User: The target is a MarR-family DNA-binding transcriptional regulator from Bacteroidota, and the binder is a nanobody. How does the starting design sit on it?

Target: MKSNEFTIDYHLRSTWLAVQKMFNEQAAQFNSTMVMGFTLLSIDPKSGTPSTSLGPKMGIEPTSLSRTLKNLEERGLIARKPNPEDGRSVLIILTDEGLKMRDVSKQVVLKFNEAINEKITAEEMSIFLKVIQKVNSITSDKKLFNKNKEPQF

Starting nanobody: QVQLQESGGGLVQPGGSLRLSCAASGFIFFSYDTSWVRQAPGEGREWVSSIEMPSGSTFYAKSVKGRFTIARDNVKNTLYLLMDSLKSDDTAVYYCAKGHVSSGGEFDSWGQGTQVTVSS

Here is the predicted structure of the unmutated complex.
């Protein structure tokens, strides 16, 4: 019997879905989404960011990123420029409106994290981060679901 | 209360390397932008590098880009500055600060600083 009657994966999923819902509700007031906001925050506001760097930086698939970037471009929040350092990638640049929306997105995230800081001590957060890092290590362990061959009959 | 304590400074020859550390306490470290700022003798403070939250994006002054690397360990609540290819112009007191060089922004809190001296 688990102390809270649920497994760690249930708790992680449940909490992430609540955070995602909260951010999307805030973003909707600006005709935006959580993913669009996080994408804007991942772009260097002065020099831009190569498109090939954004997917890995955000941990999302190339097709999902491509769709998001197209939406941002259609809304006038980003522009694409040739990358003088790598001809296979484009440089994603924030427009003036993109910079404004990036700042809005940053303030939403900071407000949430300030509320977290008011309720959760630095010690509690440190322990939480250690636990999450261990969970991440377990998910990366290729041996977790591998078994030795059993003798054949 | 917010505390920032720098270490790792010292005397080094031109072309050498140093790693600065800043131990942070009294706030949830990863929730805030953090920066390195330096002050040479007789000069004002010069922004060196920042990590912007929540994305963890890193930013560098042109004078140090390609030579310095900023990093964070959110579990240890420590900010780092790896300084390579040091020049005499890098001689300064290096401060760890809570905040970023954003428009209208002031840094909320400062460490006491650590001296870096680059001389032949």
């Amino acid at each position: 019997m688990k102390s809270n009657e649920f497994t760690i994966d249930y708790h992680l999923r449940s909490t992430w879905l609540a955070v995602q819902k909260m951010f999307n509700e805030q973003a909707a007031q600006f005709n935006s989404t959580m993913v669009m906001g996080f994408t804007l925050l991942s772009i260097d506001p002065k020099s831009g960011t190569p498109s090939t760097s954004l997917g890995p930086k955000m941990g999302i698939e190339p097709t999902s990123l491509s769709r998001t970037l197209k939406n941002l471009e259609e809304r006038g929040l980003i522009a694409r420029k040739p990358n003088p350092e790598d001809g296979r990638s484009v440089l994603i640049i924030l427009t003036d409106e993109g910079l404004k929306m990036r700042d809005v997105s940053k303030q939403v995230v900071l407000k949430f994290n300030e509320a977290i800081n008011e309720k959760i001590t630095a010690e509690e957060m440190s322990i939480f981060l250690k636990v999450i890092q261990k969970v991440n290590s377990i998910t990366s362990d290729k041996k977790l679901f591998n078994k030795n061959k059993e003798p054949q009959f | 209360q917010v505390q920032l304590q720098e270490s790792g400074g010292g005397l080094v020859q031109p072309g050498g390397s140093l790693r600065l550390s800043c131990a942070a306490s009294g706030f949830i470290f990863f929730s805030y932008d953090t920066s390195w700022v330096r002050q040479a003798p007789g000069e004002g403070r010069e922004w060196v590098s920042s990590i912007e939250m929540p994305s963890g994006s890193t930013f560098y002054a042109k004078s140090v880009k390609g030579r310095f690397t900023i990093a964070r360990d959110n579990v240890k609540n420590t900010l780092y500055l790896l300084m390579d290819s040091l020049k005499s112009d890098d001689t300064a007191v290096y401060y760890c600060a809570k905040g970023h060089v954003s428009s209208g922004g002031e840094f909320d809190s400062w460490g006491q600083g650590t001296q870096v001296t680059v001389s032949s």

Reply: All structures and effects on binding here are model predictions, with nothing measured. Numbering runs sequentially along each chain, without an antibody scheme.

In the binder's CDR1, I28 rests against target N117 and M125, and F30 against M125 and L129. Binder S31 and Y32 hydrogen-bond to N117, while D33 forms a salt bridge with target K106. In CDR2, E52 pairs with target R102 and K106, P54 lies against L41 and V109, S57 hydrogen-bonds to K57, and F59 covers D44 and P45. Framework V75 meets target K130.

User: What does F59N do in the first round?

Reply: It removes the ring lying on target D44 and P45. Predicted affinity is about the same, so the starting design remains the incumbent, the best so far. N59 only grazes target K46, suggesting that the ring's packing is dispensable.

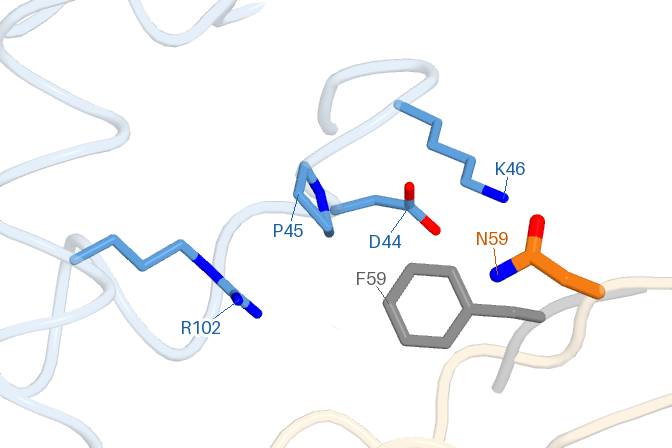
F59N near target D44, P45 and K46, with the old side chain gray, the new one orange and target residues blue. Dashes in these pictures mark polar contacts in a single prediction; the text follows the consensus of the predictions, so the two can differ.

User: What about Y32H with S57T?

Reply: The old residues hydrogen-bond to target N117 and K57, respectively. The pair leaves predicted affinity essentially unchanged and is not kept. H32 has no stable contact, and T57 just brushes target L41 and K57. The pose shifts, loosening CDR1 from target M125 and L129 while binder P54 gains L110, possibly in compensation.

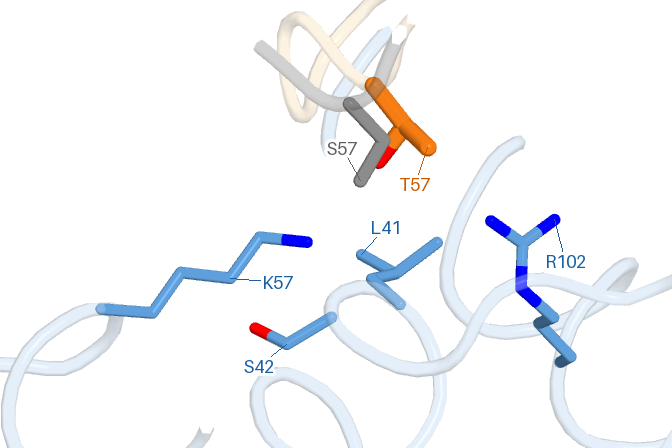
S57T beside target L41, S42 and K57.

User: And E52Y?

Reply: E52 forms salt bridges with target R102 and K106. Predicted affinity falls. The variant cannot be placed reliably, so its contacts are unknown, but a bulky neutral ring plausibly suits these positive neighbours less than a carboxylate does.

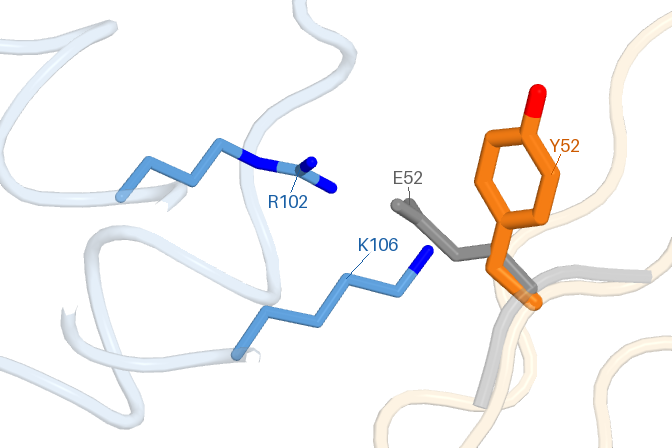
E52Y laid onto the earlier design's pose, with target R102 and K106.

User: How does D33G fare?

Reply: D33 pairs with target K106. This mutation is predicted to diminish binding sharply. No dependable pose emerges, though losing the charge that complements the lysine is a likely cause.

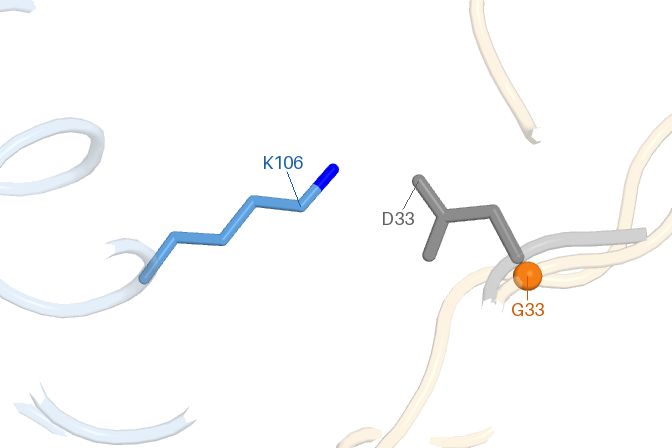
D33G laid onto the earlier design's pose, with target K106.

User: What happens with S31Q and M53D together?

Reply: S31 hydrogen-bonds to target N117, and M53 scarcely reaches K106. The modelled interface deteriorates. With the pose uncertain and the mutations made together, neither can be singled out.

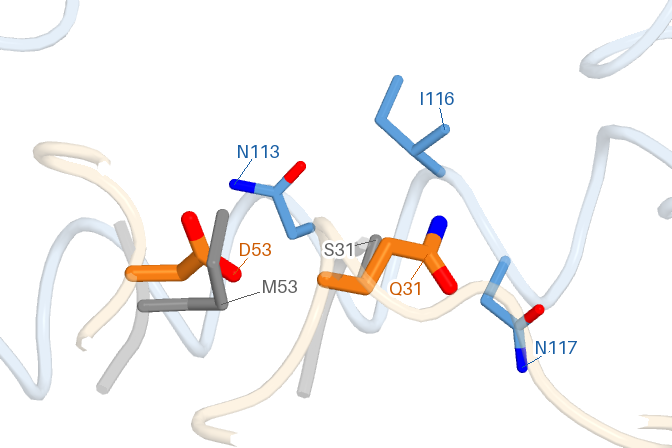
The S31Q and M53D variant, with target N113, I116 and N117.

User: And Y32H alone?

Reply: It replaces the tyrosine bonded to target N117. Predicted affinity holds level, and the starting design stays the incumbent. H32 finds no lasting partner, the pose shifts, and binder I28 leaves target M125. The tyrosine's hydrogen bond appears inessential.

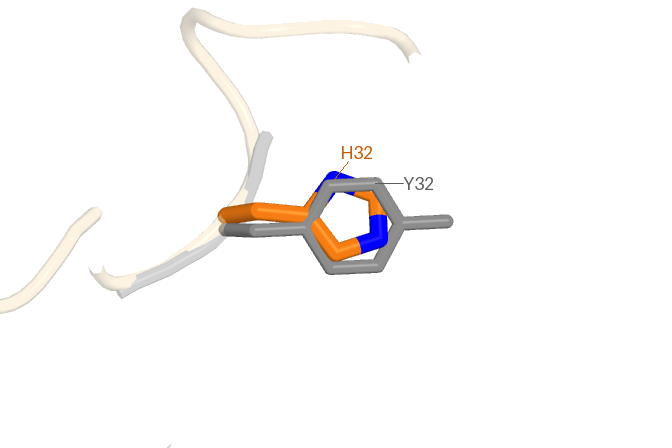
Y32H, with the old binder laid onto the new pose.

User: What does M53V do?

Reply: M53 makes only glancing contact with target K106. Predicted affinity rises, making this variant the incumbent. V53 merely skims target K106 and L110, so direct contacts do not explain the gain. A shorter, branched side chain may help settle CDR2.

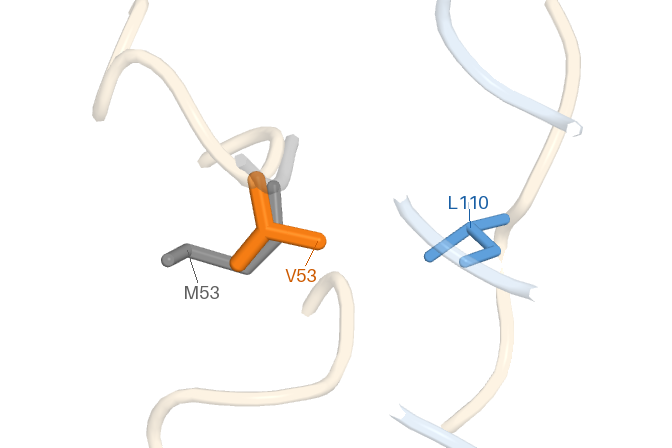
M53V near target L110.

User: On that background, what about I28T?

Reply: I28 now nestles against target N117, A122 and M125. Predicted affinity is lower with threonine, which retains only the N117 contact. The smaller, more polar residue probably covers this hydrophobic patch poorly.

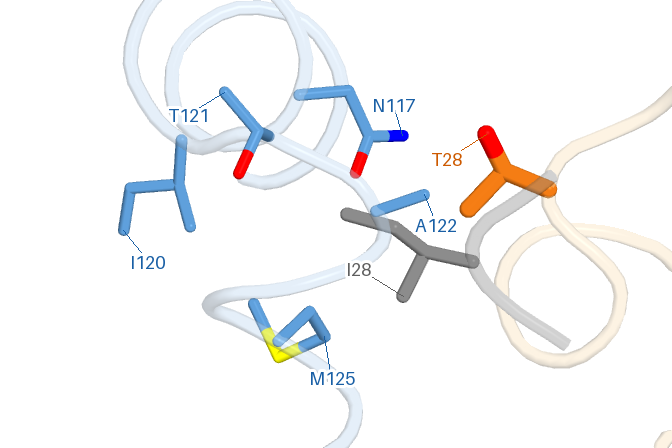
I28T with target N117, A122 and M125.

User: And S55E?

Reply: S55 hydrogen-bonds to the backbone of target L41. There is little change in predicted affinity, so serine stays. E55 forms a salt bridge with target R102 and, as the pose shifts, binder P54 meets K106. However, binder D33 loses its bridge to K106 and E52 its bridge to R102. The new pairing seems to substitute for existing ones.

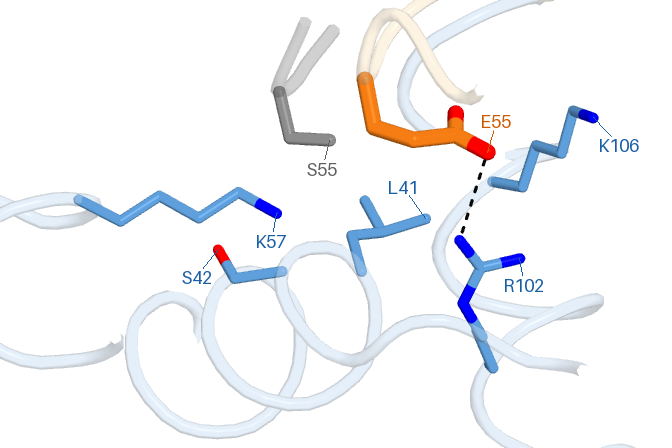
S55E with target L41, R102 and K106.

User: How about F59L?

Reply: F59 covers target D44 and P45. The modelled interface is about as good as before, and the incumbent stands. Leucine keeps just P45, again suggesting that an aromatic ring is optional here.

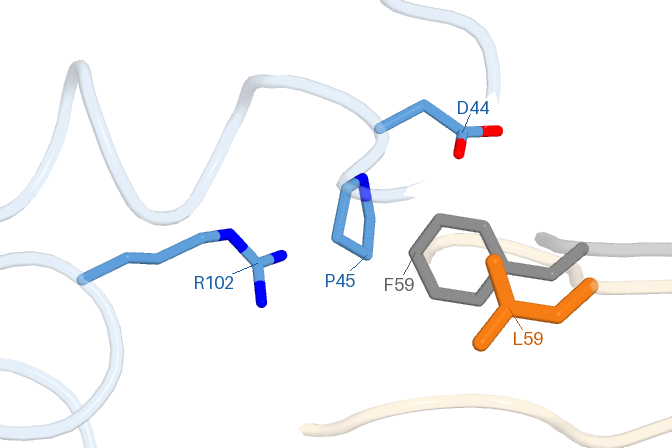
F59L beside target D44 and P45.

User: And F59D?

Reply: This swaps the same ring on target D44 and P45 for an acid. Predicted affinity hardly moves, so F59 remains. D59 lies against target K46 and forms a salt bridge with it, while binder I28 gains contact with I116 and a backbone hydrogen bond to N117. These gains may simply balance the lost packing.

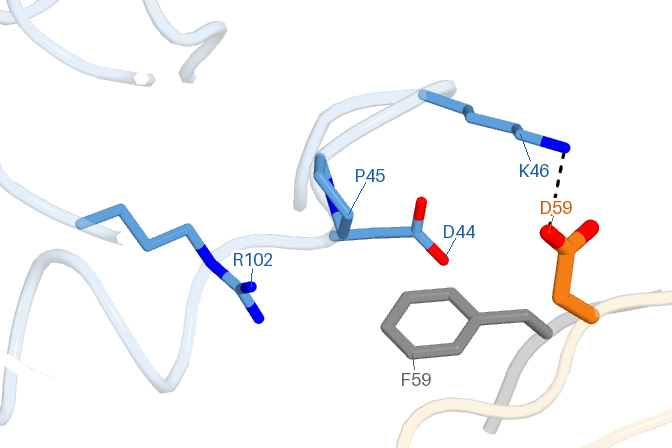
F59D with target D44, P45 and K46.

User: What does P54F do?

Reply: P54 sits against target L41 and V109. The modelled interface improves, and P54F joins M53V in the incumbent. The ring spans target L41, K106, V109 and L110, probably filling this largely nonpolar surface better than proline. Elsewhere, binder S57 gains a hydrogen bond to target D44, and I28 exchanges A122 for I116 while its backbone bonds to N117.

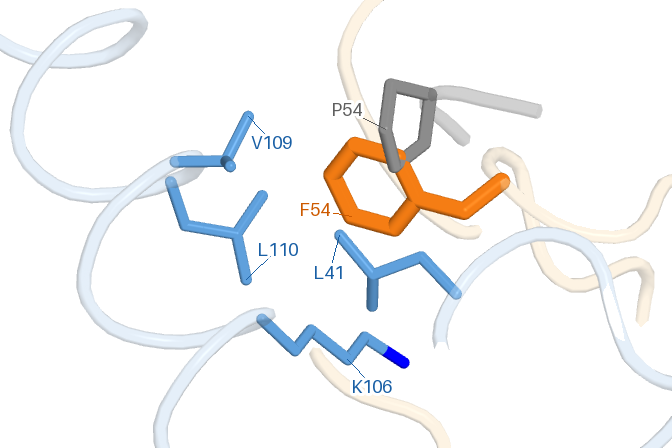
P54F among target L41, K106, V109 and L110.

User: What about I28Y?

Reply: I28 touches target I116, N117 and M125, with that backbone bond to N117. Predicted affinity is similar, and isoleucine is retained. Y28 lies on target M125 and L129. Unlike threonine, it preserves contact with M125, which may be why it is tolerated.

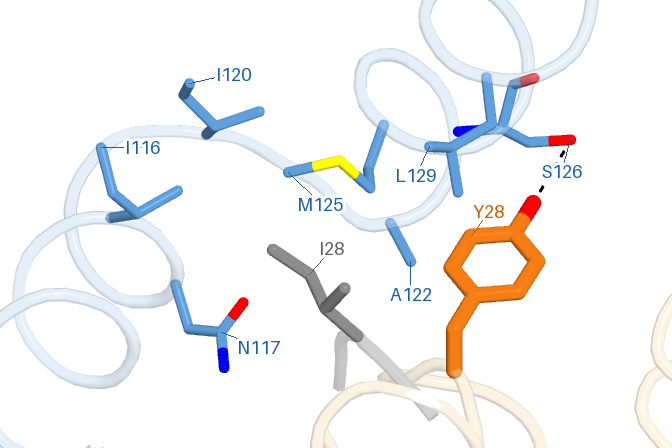
I28Y with target I116, N117, M125 and L129.

User: And a round combining S31I and S102D?

Reply: In the incumbent, S31 rests on target N113, while binder S102, in CDR3, hardly reaches target D103. The pair is predicted to boost binding, and both are carried forward. I31 extends across target N113, E114 and N117, and D102 forms a salt bridge with target K46.

Binder I28 trades target I116 for A122, Y32 takes over target L110 from F54, and the V75 backbone bonds to target S126. Broader packing and charge pairing could both contribute, but their shares cannot be separated.

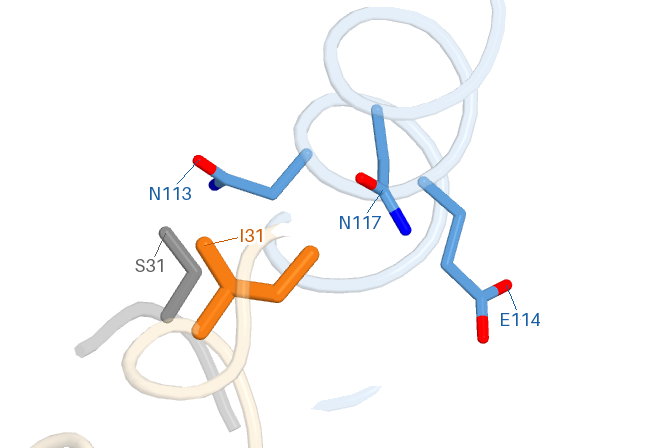
S31I beside target N113, E114 and N117.

User: How does S55Y fare?

Reply: The S55 backbone now hydrogen-bonds to target K57 and to the backbone of L41. With tyrosine, predicted affinity falls. Y55 presses against target L41, S42 and K57 without those bonds, and binder S57 loses its hold on target D44. Despite some new contacts elsewhere, the ring's bulk probably disturbs the loop's close fit.

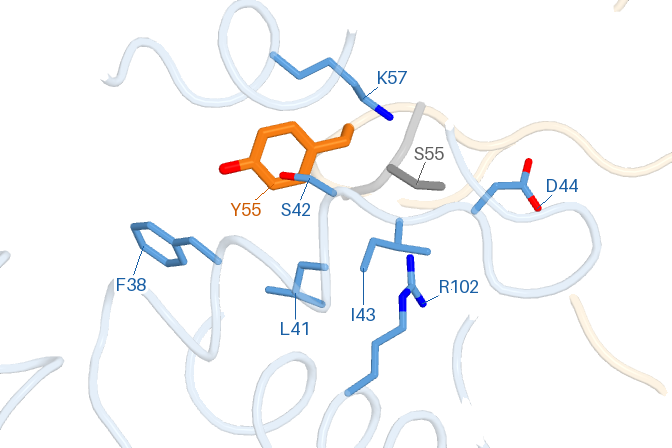
S55Y with target L41, S42, D44 and K57.

User: And D33W?

Reply: D33 still forms its salt bridge with target K106. The modelled interface deteriorates. W33 only brushes the lysine, and binder E52 loses its own bridge to it. As with glycine, the missing negative charge is the likely problem, and extra size does not replace it.

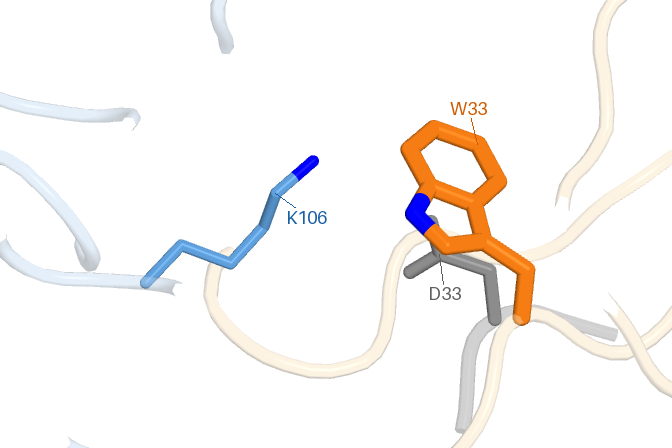
D33W beside target K106.

User: What happens with S55Q?

Reply: This again replaces the serine whose backbone bonds to target L41 and K57. Predicted affinity is lower. Q55 leans on target S42 and both bonds disappear. Binder F54 trades target K106 for F38, and S57 stops resting against D44. Longer side chains seem to disrupt this fit, a cost that glutamate's salt bridge may have offset in the earlier background.

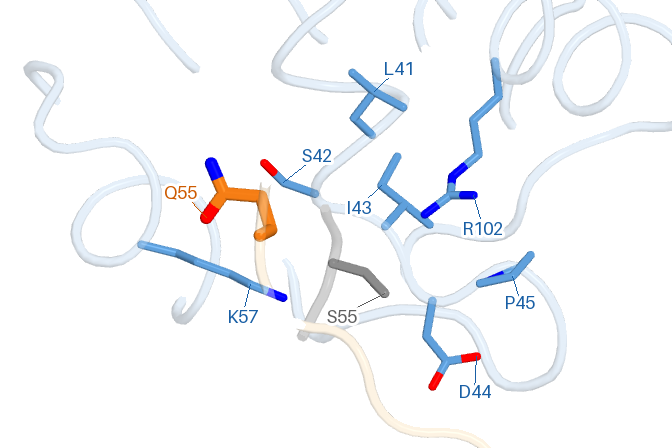
S55Q with target L41, S42, D44 and K57.

User: What about S57R with V101S?

Reply: S57 touches and hydrogen-bonds to target D44, while V101, in CDR3, has no consistent target partner. Together the mutations are predicted to diminish binding, so the incumbent stands. R57 forms a salt bridge with D44 and S101 remains unengaged. These contacts do not explain the decline, and either mutation could be responsible.

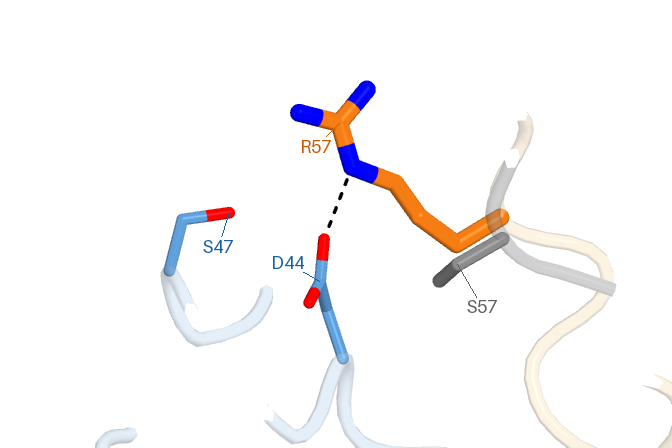
S57R near target D44 and S47.

User: Which design is best overall?

Reply: It carries S31I, M53V, P54F and S102D. Its predicted affinity is far higher than the starting design's, with moderate confidence in the modelled interface.

Final nanobody: QVQLQESGGGLVQPGGSLRLSCAASGFIFFIYDTSWVRQAPGEGREWVSSIEVFSGSTFYAKSVKGRFTIARDNVKNTLYLLMDSLKSDDTAVYYCAKGHVDSGGEFDSWGQGTQVTVSS

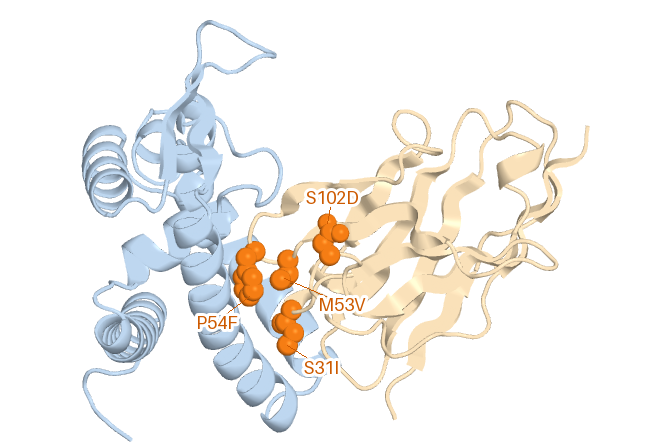
The whole final complex, with the target pale blue, the binder pale orange and the side chains that differ from the start as orange spheres.

User: What does this target want from a binder?

Reply: The predictions favor acids at binder positions 33 and 52, facing the basic patch of target K106 and R102, and a large hydrophobic residue at 54 against target L41 and V109. Valine is preferred to methionine at 53, perhaps for loop shape. Position 28 suits a side chain with enough nonpolar surface to reach target M125, alongside binder F30. Isoleucine at 31, along the target helix, and aspartate at 102, facing target K46, are favored as a pair.

Binder position 59 tolerates varied chemistry, and 32 accepts histidine in the starting design. The predictions argue against removing the acids at 33 or 52, putting a small polar residue at 28, or replacing serine at 55 with a larger neutral one. They also give no reason to count on an added salt bridge alone, especially when it displaces existing contacts.